# Nanobody design against a Thalassotalea ABM domain-containing protein

Target sequence: MIHRVNQFYAADNQAQSLKEFFQELVDYINNSEGCMGCQLLQDEQDDSHFVILEQWQTKEAHQASLNQYPADKMQAAMPLFGKPPEGDYYTLIKE

Starting nanobody (both chains are numbered sequentially): EVQLVESGGGLVQPGGSLRLSCVGSGRLGSILFMGWYRQAPGQEPEFLARIDTKGTTDYADSVKGRFTISRDLAKSTVYLQMDYLKPEDTAVYYCNALLQSTLQYAWGQGTQVTVSS

Predicted complex (target, then binder):
Amino acid sequence: MIHRVNQFYAADNQAQSLKEFFQELVDYINNSEGCMGCQLLQDEQDDSHFVILEQWQTKEAHQASLNQYPADKMQAAMPLFGKPPEGDYYTLIKE
Amino acid sequence: EVQLVESGGGLVQPGGSLRLSCVGSGRLGSILFMGWYRQAPGQEPEFLARIDTKGTTDYADSVKGRFTISRDLAKSTVYLQMDYLKPEDTAVYYCNALLQSTLQYAWGQGTQVTVSS
């Protein structure tokens, strides 16, 4: 099991639109092969700041799922981001 | 593994031009866009330009009209044509690509551009 942690910021006045896009993306991820869980978080003090927490059987399952998401939908969402996305993989040490 | 390699940097006089190239290799998968950033010492990285798979471009106001991004559709290659260069354009220039597989940027090592008389 591997964890993926991604951070995102919405462009000016796009926080609601980005939230709606992420709700759809999280539903897609949760139904993907090898996904063990996915949670969308919004910063309590900054509505434009989002974190997505994902649990995958393997890195390969994560990357395959994201690559299979409809490319036209992903492209259409790019103007909603205010900053470059950031993320990395983490191993679970303790629960 | 993904690699991006920039070339074409150097020393140029004010008012001059440079063309930067960036070649991607390795397991790139789907690329949402490629682009250019720059960073002067002690500064945060500054967005300059990006181009998506359909050829749609976006530019920072600071370089609009002077810089032109383009790509080779047959290759994972992006270019930055920089005209009317000013001393304020002196920085390390980085190529990047947003990979759909991770929603994360891959970055090149950077190429130095120095604009000085």
């Amino acid at each position: 099991m591997i964890h993926r942690v991604n951070q995102f910021y919405a462009a000016d006045n796009q926080a609601q639109s980005l939230k709606e896009f992420f709700q759809e993306l999280v539903d897609y991820i949760n139904n993907s092969e090898g996904c063990m869980g996915c949670q969308l978080l919004q910063d309590e003090q900054d509505d434009s700041h989002f974190v997505i927490l994902e649990q995958w059987q393997t890195k390969e399952a994560h990357q395959a799922s994201l690559n299979q998401y409809p490319a036209d939908k992903m492209q259409a969402a790019m103007p909603l981001f205010g900053k470059p996305p950031e993320g990395d993989y983490y191993t679970l040490i303790k629960e | 593994e993904v690699q991006l390699v920039e070339s074409g940097g150097g020393l140029v006089q004010p008012g001059g031009s440079l063309r930067l190239s960036c070649v991607g290799s390795g397991r790139l998968g789907s690329i949402l866009f490629m682009g250019w950033y720059r960073q002067a010492p002690g500064q945060e990285p500054e967005f300059l330009a990006r181009i998506d798979t359909k050829g749609t471009t976006d530019y920072a106001d600071s370089v609009k009209g002077r810089f032109t991004i383009s790509r080779d559709l047959a290759k994972s290659t992006v270019y930055l044509q920089m005209d009317y260069l000013k001393p304020e354009d002196t920085a390390v220039y980085y190529c990047n690509a947003l990979l759909q597989s991770t929603l994360q940027y891959a970055w090149g090592q950077g190429t130095q551009v120095t604009v000085s008389s």

All structures and effects described here are computed predictions, not experimental measurements.

## 1. Gln104 to Tyr

Changing the binder's Gln104 to Tyr may render it far less potent than the starting design, the initial template. In CDR3, Gln104 hydrogen bonds to target Arg4 and the backbone of Gly87, both in strands. The variant has no reliable modelled pose, possibly because a rigid ring cannot fit where the flexible amide does.

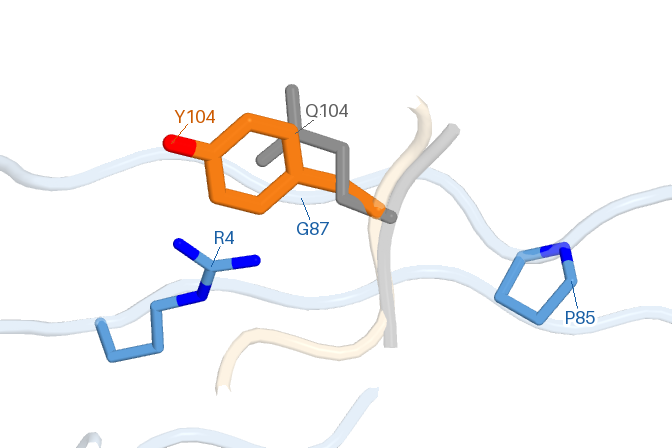
Gln104 to Tyr near target Arg4, Pro85 and Gly87, with the old side chain gray, the new one orange and target residues blue. The close-ups each come from a single predicted structure, whose polar contacts are dashed; the text follows the consensus of the predictions, so the two can differ.

## 2. Ser101 to Trp and Leu103 to Asp

Ser101 to Trp with Leu103 to Asp: predicted binding deteriorates sharply versus the template. In CDR3, Ser101 touches target Gln63, while Leu103 sits among target Phe8, Leu66 and Met74. No convincing complex emerges. Burying a carboxylate among those hydrophobic residues should be costly, but the bulky tryptophan may also contribute.

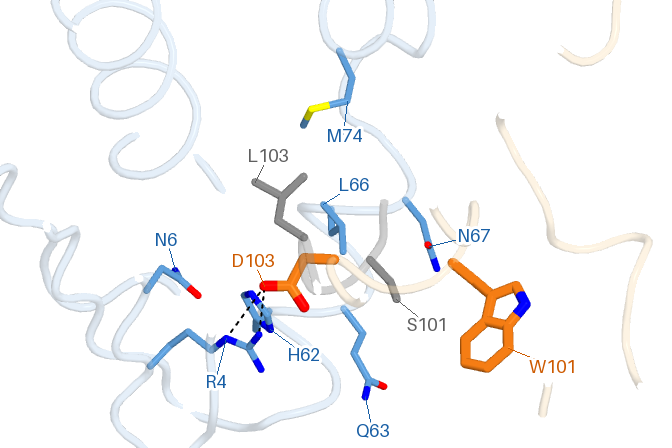
Ser101 to Trp and Leu103 to Asp, with target Gln63, Leu66, Asn67 and Met74.

## 3. Ser30 to Arg

Ser30 to Arg likely makes the nanobody a tighter binder, by prediction, and the variant becomes the template. The CDR1 serine only grazes target Asn67. Arginine lies against Asn67 and Ala71 and hydrogen bonds to Asn67 through its backbone, while binder Ser101 also gains contact with Asn67. No salt bridge appears, so reach across this helical surface probably matters more than charge.

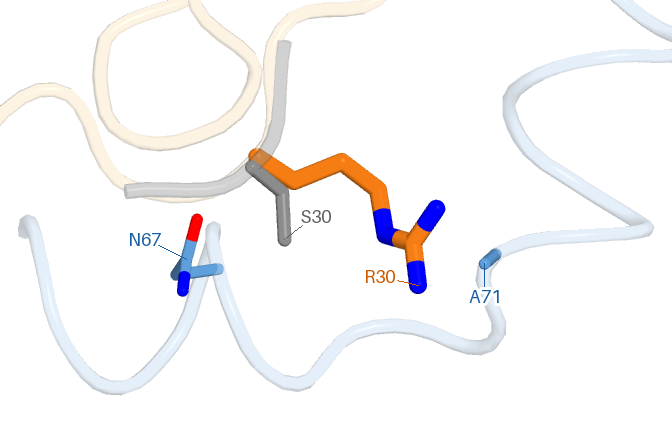
Ser30 to Arg beside target Asn67 and Ala71.

## 4. Tyr105 to Arg

Tyr105 to Arg is predicted to weaken binding, and the template stays. The CDR3 tyrosine rests against Pro84 in a target loop, a favorable pairing of rings. With arginine, the binder's placement becomes uncertain, suggesting that in this sequence the new side chain does not make up for that contact.

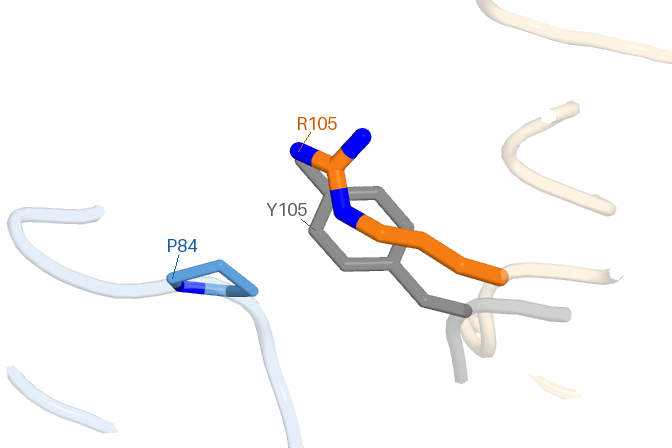
Tyr105 to Arg beside target Pro84.

## 5. Arg30 to Leu and Leu103 to Lys

Arg30 to Leu with Leu103 to Lys, against the template: a large predicted advantage to the template. No dependable pose is found. Arg30 had covered target Asn67 and Ala71, and Leu103 had combined its hydrophobic contacts with a backbone hydrogen bond to target Asn6. A charged amine in that pocket is a plausible cause, though the substitutions cannot be separated.

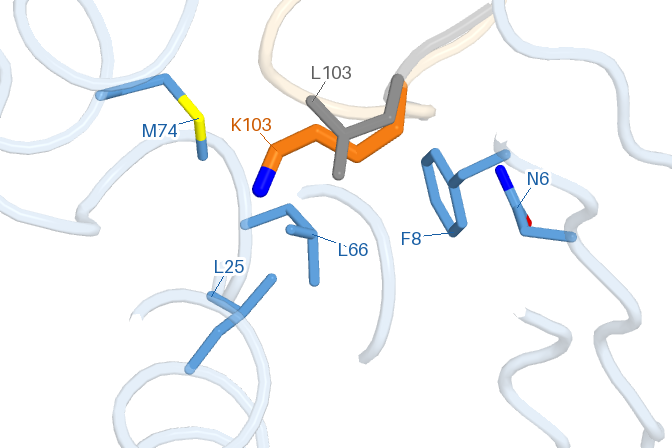
Leu103 to Lys laid onto the template's pose, with target Asn6, Phe8, Leu66 and Met74.

## 6. Phe33 to Val and Ser101 to Glu

With Phe33 to Val and Ser101 to Glu, predicted binding weakens. Val33 in CDR1 still touches target Met78, and Glu101 keeps Gln63 while hydrogen bonding to Asn67. Binder Leu98 and Tyr105 gain contact with target Met78 and Pro85, respectively. However, binder Arg30 loses its hydrogen bond to Asn67, and Thr102 leaves Gln63. These losses, or the smaller side chain at 33, may outweigh the gains, and the template stands.

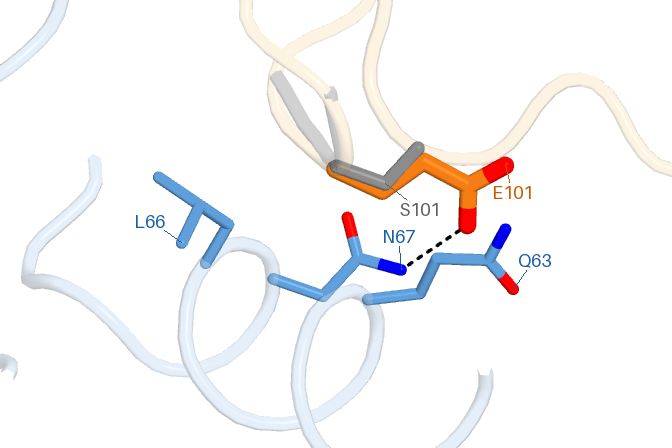
Ser101 to Glu near target Gln63, Leu66 and Asn67.

## 7. Thr102 to Ile and Gln104 to Ser

Thr102 to Ile with Gln104 to Ser may render the binder more potent, and this predicted gain makes it the template. Ile102 preserves the backbone hydrogen bonds to target Arg4 and Asn6 and extends its side-chain contact from Gln63 to His62. Ser104 keeps a hydrogen bond to Arg4, gives up the one to Gly87 and touches Glu86. Binder Leu103 loses contact with target Leu66. More nonpolar surface against the helix and less bulk against the strands could each help; neither is tested alone.

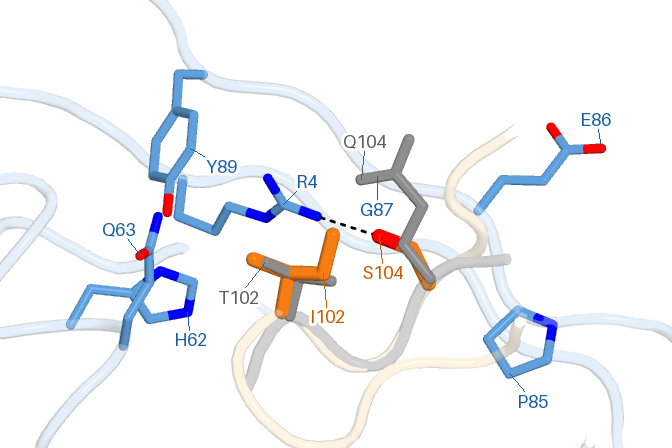
Thr102 to Ile and Gln104 to Ser, with target Arg4, His62, Gln63, Glu86 and Gly87.

## 8. Tyr105 to Arg

Tyr105 to Arg: predicted binding improves over the current template, and the substitution is carried forward. Arginine retains the contact with target Pro84 and adds a salt bridge to Glu86. Binder Phe33 now reaches Pro84 too, and Leu103 regains target Leu66. The same substitution was unfavorable in trial 4, so its value depends on the changes at 102 and 104. Perhaps the smaller Ser104 opens the approach to Glu86.

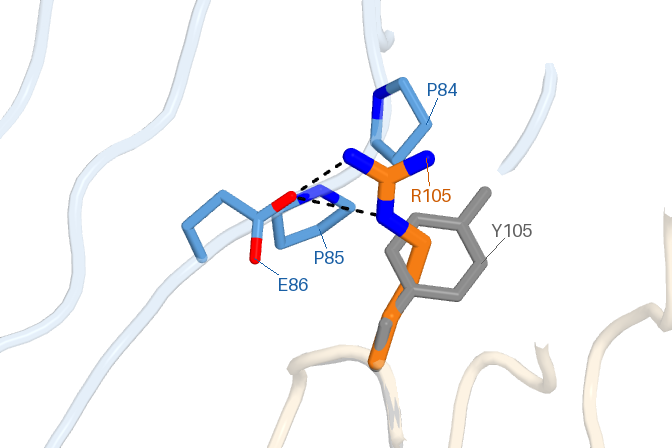
Tyr105 to Arg with target Pro84, Pro85 and Glu86.

## 9. Leu103 to Tyr

Leu103 to Tyr is expected to make a much looser binder than the template. The modelled complex is too uncertain to assign new contacts. Leucine fits between the target's strand residue Phe8 and helical Leu66 and Met74, where a longer, flat ring with a polar hydroxyl probably matches poorly.

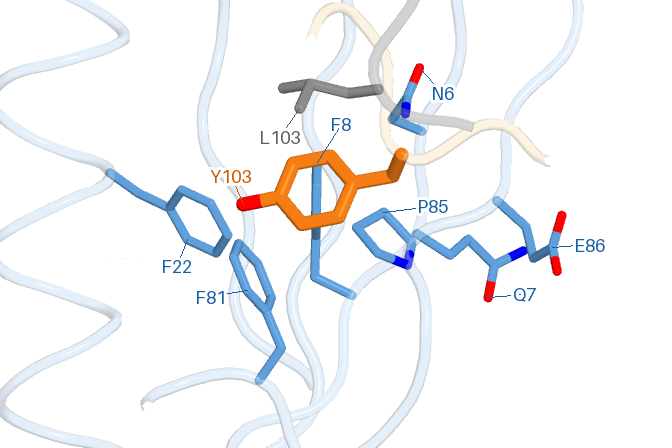
Leu103 to Tyr overlaid on the template's pose, with target Asn6, Phe8, Phe22 and Phe81.

## 10. Leu98 to Met and Leu103 to Val

Leu98 to Met with Leu103 to Val greatly weakens predicted binding and leaves no trustworthy pose. Leu98, in CDR3, had rested on target Pro85. Both substitutions remain hydrophobic, but valine is shorter and branches next to the backbone, so it may underfill the pocket. A contribution from Met98 cannot be excluded.

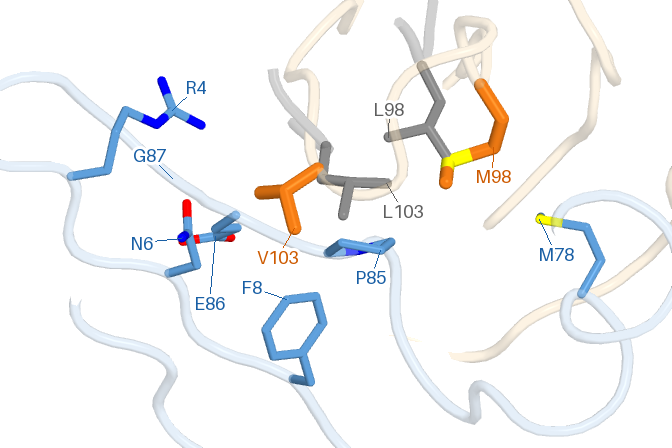
Leu98 to Met and Leu103 to Val, with target Phe8, Met78 and Pro85.

## 11. Leu103 to Gly

Leu103 to Gly against the template: the predicted advantage lies heavily with the template. Glycine could still hydrogen bond to target Asn6 through its backbone, but it offers no side chain to Phe8, Leu66 or Met74 and makes the loop more flexible. The binder finds no well-defined position, consistent with leucine serving as an anchor.

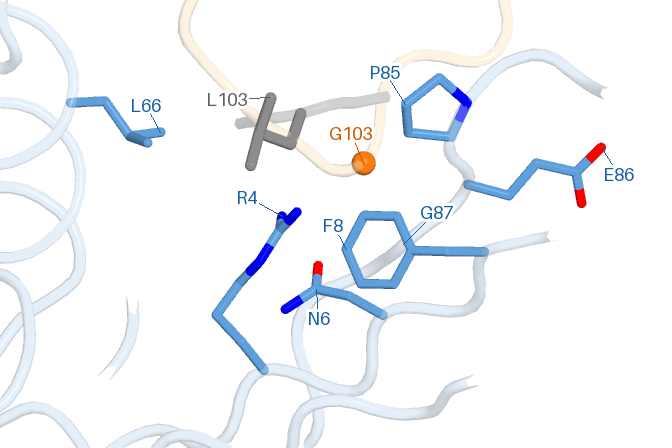
Leu103 to Gly near target Asn6, Phe8 and Leu66.

## 12. Arg105 to Lys

With Arg105 to Lys, predicted binding weakens, so arginine stays. Lysine maintains contact with target Pro84 but loses the salt bridge to Glu86. Positive charge alone appears insufficient: arginine's longer reach and broad guanidinium group probably let it meet the carboxylate while lying against the proline.

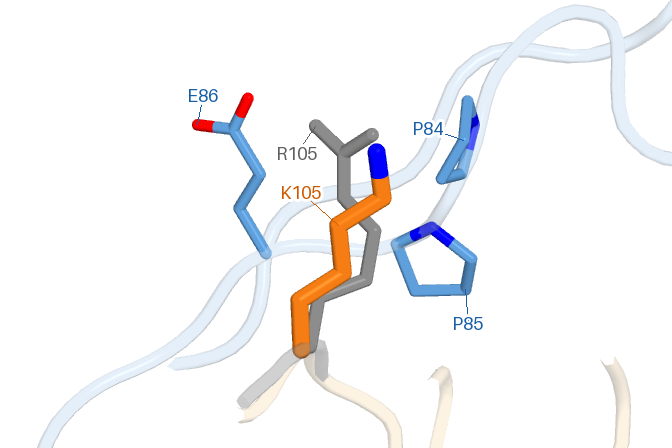
Arg105 to Lys with target Pro84, Pro85 and Glu86.

## 13. Ile102 to Leu and Leu103 to Pro

Ile102 to Leu with Leu103 to Pro may render the binder far less potent than the template, with no credible pose predicted. Both positions had hydrogen bonded to the target's Arg4–Asn6 strand through their backbones. Proline lacks an amide hydrogen and restricts the chain, so it could disrupt this pairing as well as the pocket fit. The effect of Leu102 near target His62 and Gln63 remains unresolved.

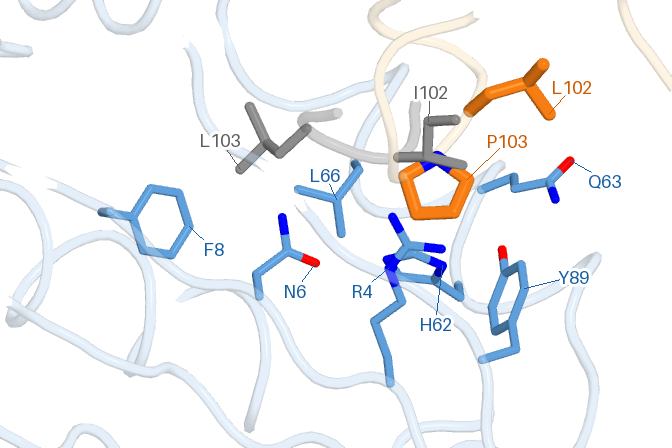
Ile102 to Leu and Leu103 to Pro laid onto the template's pose, with target Arg4, Asn6, Phe8, His62 and Gln63.

## 14. Leu32 to Ser and Arg105 to Tyr

Leu32 to Ser with Arg105 to Tyr: predicted binding deteriorates severely, and the binding geometry is unclear. Leu32 in CDR1 had covered target Met74 and Met78, a hydrophobic patch that serine is too small and polar to cover well. Tyrosine cannot form the salt bridge to target Glu86. Earlier templates had defined poses with Tyr105, which casts suspicion on Ser32 without isolating it.

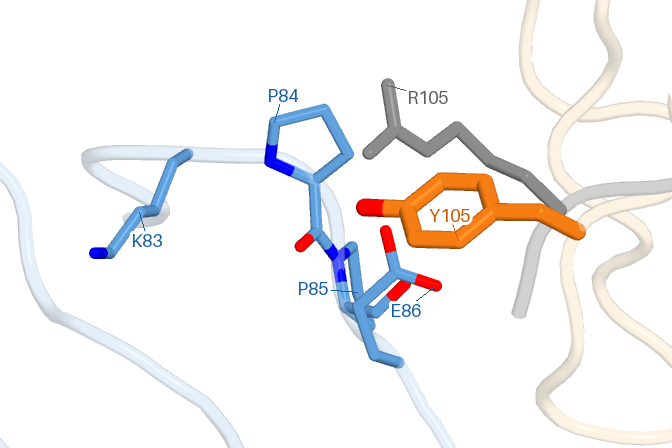
Arg105 to Tyr overlaid on the template's pose, with target Lys83, Pro84, Pro85 and Glu86.

## 15. Thr53 to Ser and Leu98 to Val

Thr53 to Ser with Leu98 to Val likely makes a looser binder than the template, according to the prediction. Ser53 in CDR2 preserves the hydrogen bond to target Gln75, Val98 still touches Pro85, and binder Arg105 gains a backbone hydrogen bond with Pro85. Elsewhere, binder Arg30 loses its hydrogen bond to target Asn67, Ser101 leaves Asn67, and Phe33 leaves Pro84. The smaller side chains may shift how the loops sit.

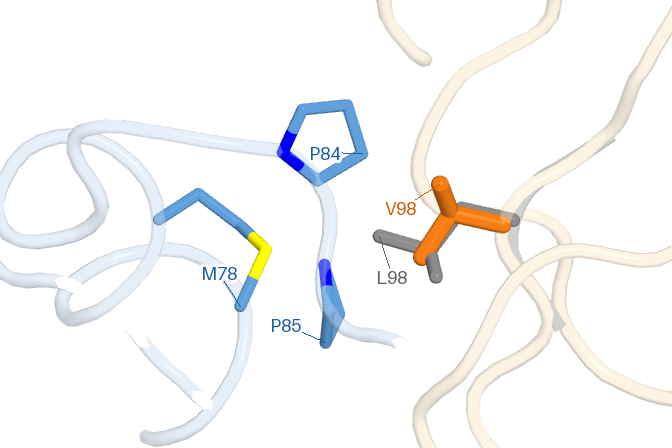
Leu98 to Val near target Met78, Pro84 and Pro85.

## 16. Leu103 to Trp

Leu103 to Trp markedly weakens predicted binding. Tryptophan keeps the backbone bond to target Asn6 and contact with Phe8 and Met74, and trades Leu66 for Phe21, Phe81 and Pro85. Meanwhile, binder Leu32 loses target Met78, and Ile102 loses both His62 and its hydrogen bond to Asn6. The large ring seems to enter the pocket at its neighbors' expense, and leucine is retained.

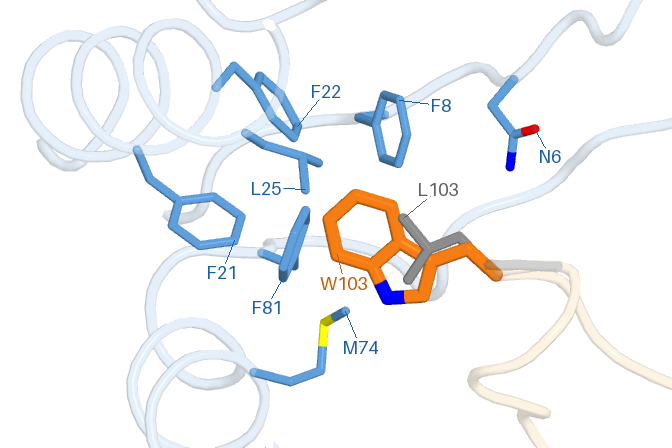
Leu103 to Trp among target Phe8, Phe21, Met74 and Phe81.

## 17. Phe33 to Met and Ile102 to Asp

Phe33 to Met with Ile102 to Asp, against the template: predicted advantage to the template. Methionine only brushes target Met78 and no longer reaches Pro84. Aspartate keeps the backbone bonds to Arg4 and Asn6, but its contact moves from His62 and Gln63 to Arg4, and binder Ser101 loses target Asn67. Placing an acid beside Arg4 apparently does not repay the packing lost across the two positions.

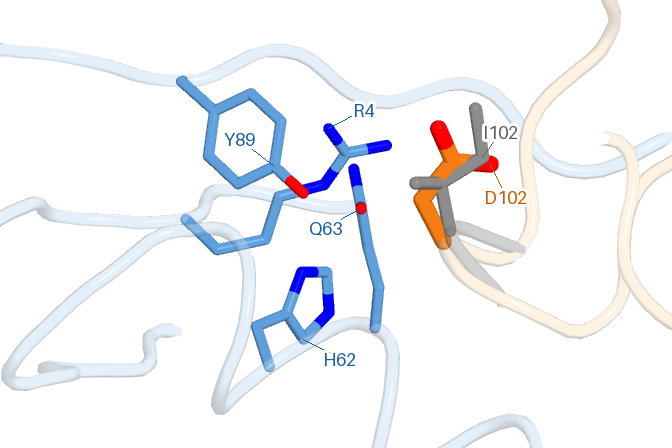
Ile102 to Asp with target Arg4, His62, Gln63 and Tyr89.

## 18. Arg30 to Tyr

With Arg30 to Tyr, predicted binding holds roughly steady, and the template keeps arginine. Tyrosine preserves contact with target Ala71 but not the backbone bond to Asn67. Binder Leu32 gains contact with target Gln75, while Ile102 loses its bond to Asn6. The tie suggests that position 30 benefits from a large side chain reaching Ala71 and needs no positive charge.

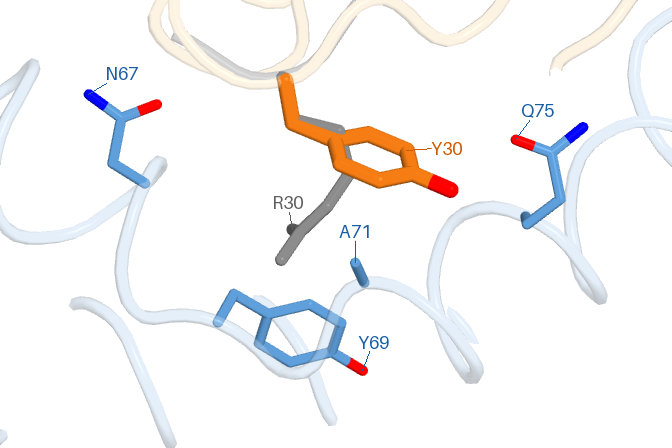
Arg30 to Tyr near target Asn67, Ala71 and Gln75.

## 19. Phe33 to Pro

Phe33 to Pro may render the binder much less potent than the template, and its predicted placement is unreliable. Phenylalanine spans target Met78 and Pro84, linking a helix to a loop. Proline is probably too short to do so and may also distort CDR1 beside Leu32.

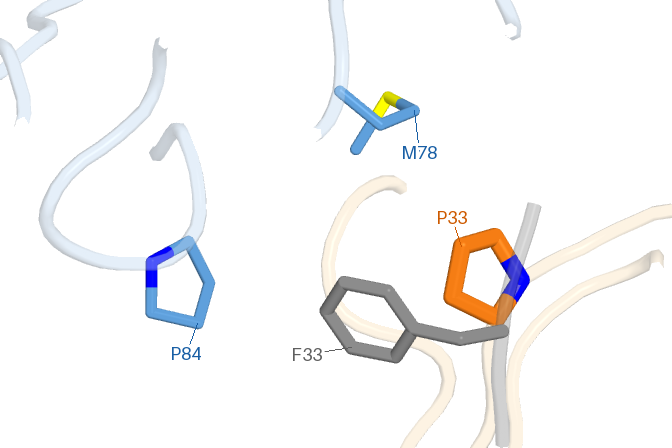
Phe33 to Pro laid onto the template's pose, with target Met78 and Pro84.

## What the predictions favor for this target

The best design is the template from trial 8, carrying Ser30 to Arg, Thr102 to Ile, Gln104 to Ser and Tyr105 to Arg. Its interface is modelled with confidence, and it is predicted to bind far better than the starting nanobody.

Final sequence: EVQLVESGGGLVQPGGSLRLSCVGSGRLGRILFMGWYRQAPGQEPEFLARIDTKGTTDYADSVKGRFTISRDLAKSTVYLQMDYLKPEDTAVYYCNALLQSILSRAWGQGTQVTVSS

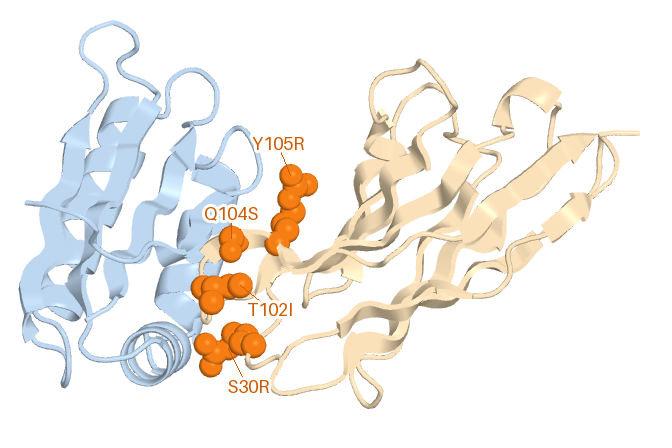
The whole final complex, with the target pale blue, the binder pale orange and side chains that differ from the start as orange spheres.

The predictions favor a CDR3 whose backbone at 102 and 103 pairs with target Arg4 and Asn6, with Leu103 seated among Phe8, Leu66 and Met74. Every variant replacing that leucine fares far worse, although only Tyr, Gly and Trp are tested alone. Around it, the favored combination is nonpolar Ile102 against target His62 and Gln63, small polar Ser104 bonding to Arg4, and Arg105 reaching both Pro84 and Glu86. Arg105 helps only once the other two are present.

In CDR1, the models favor a large residue at 30, Arg or Tyr, against target Ala71, with hydrophobic Leu32 and aromatic Phe33 covering Met74, Met78 and Pro84. Binder Thr53, Leu98 and Ser101 provide supporting contacts, though none is varied alone. Gln100, never varied, hydrogen bonds to the backbone of target Leu66 and Tyr69.

The predictions argue against changing size or adding charge at 103, and against tyrosine at 104, lysine at 105 and proline at 33. They also disfavor gaining a local contact at the cost of the packing and backbone hydrogen bonds around it.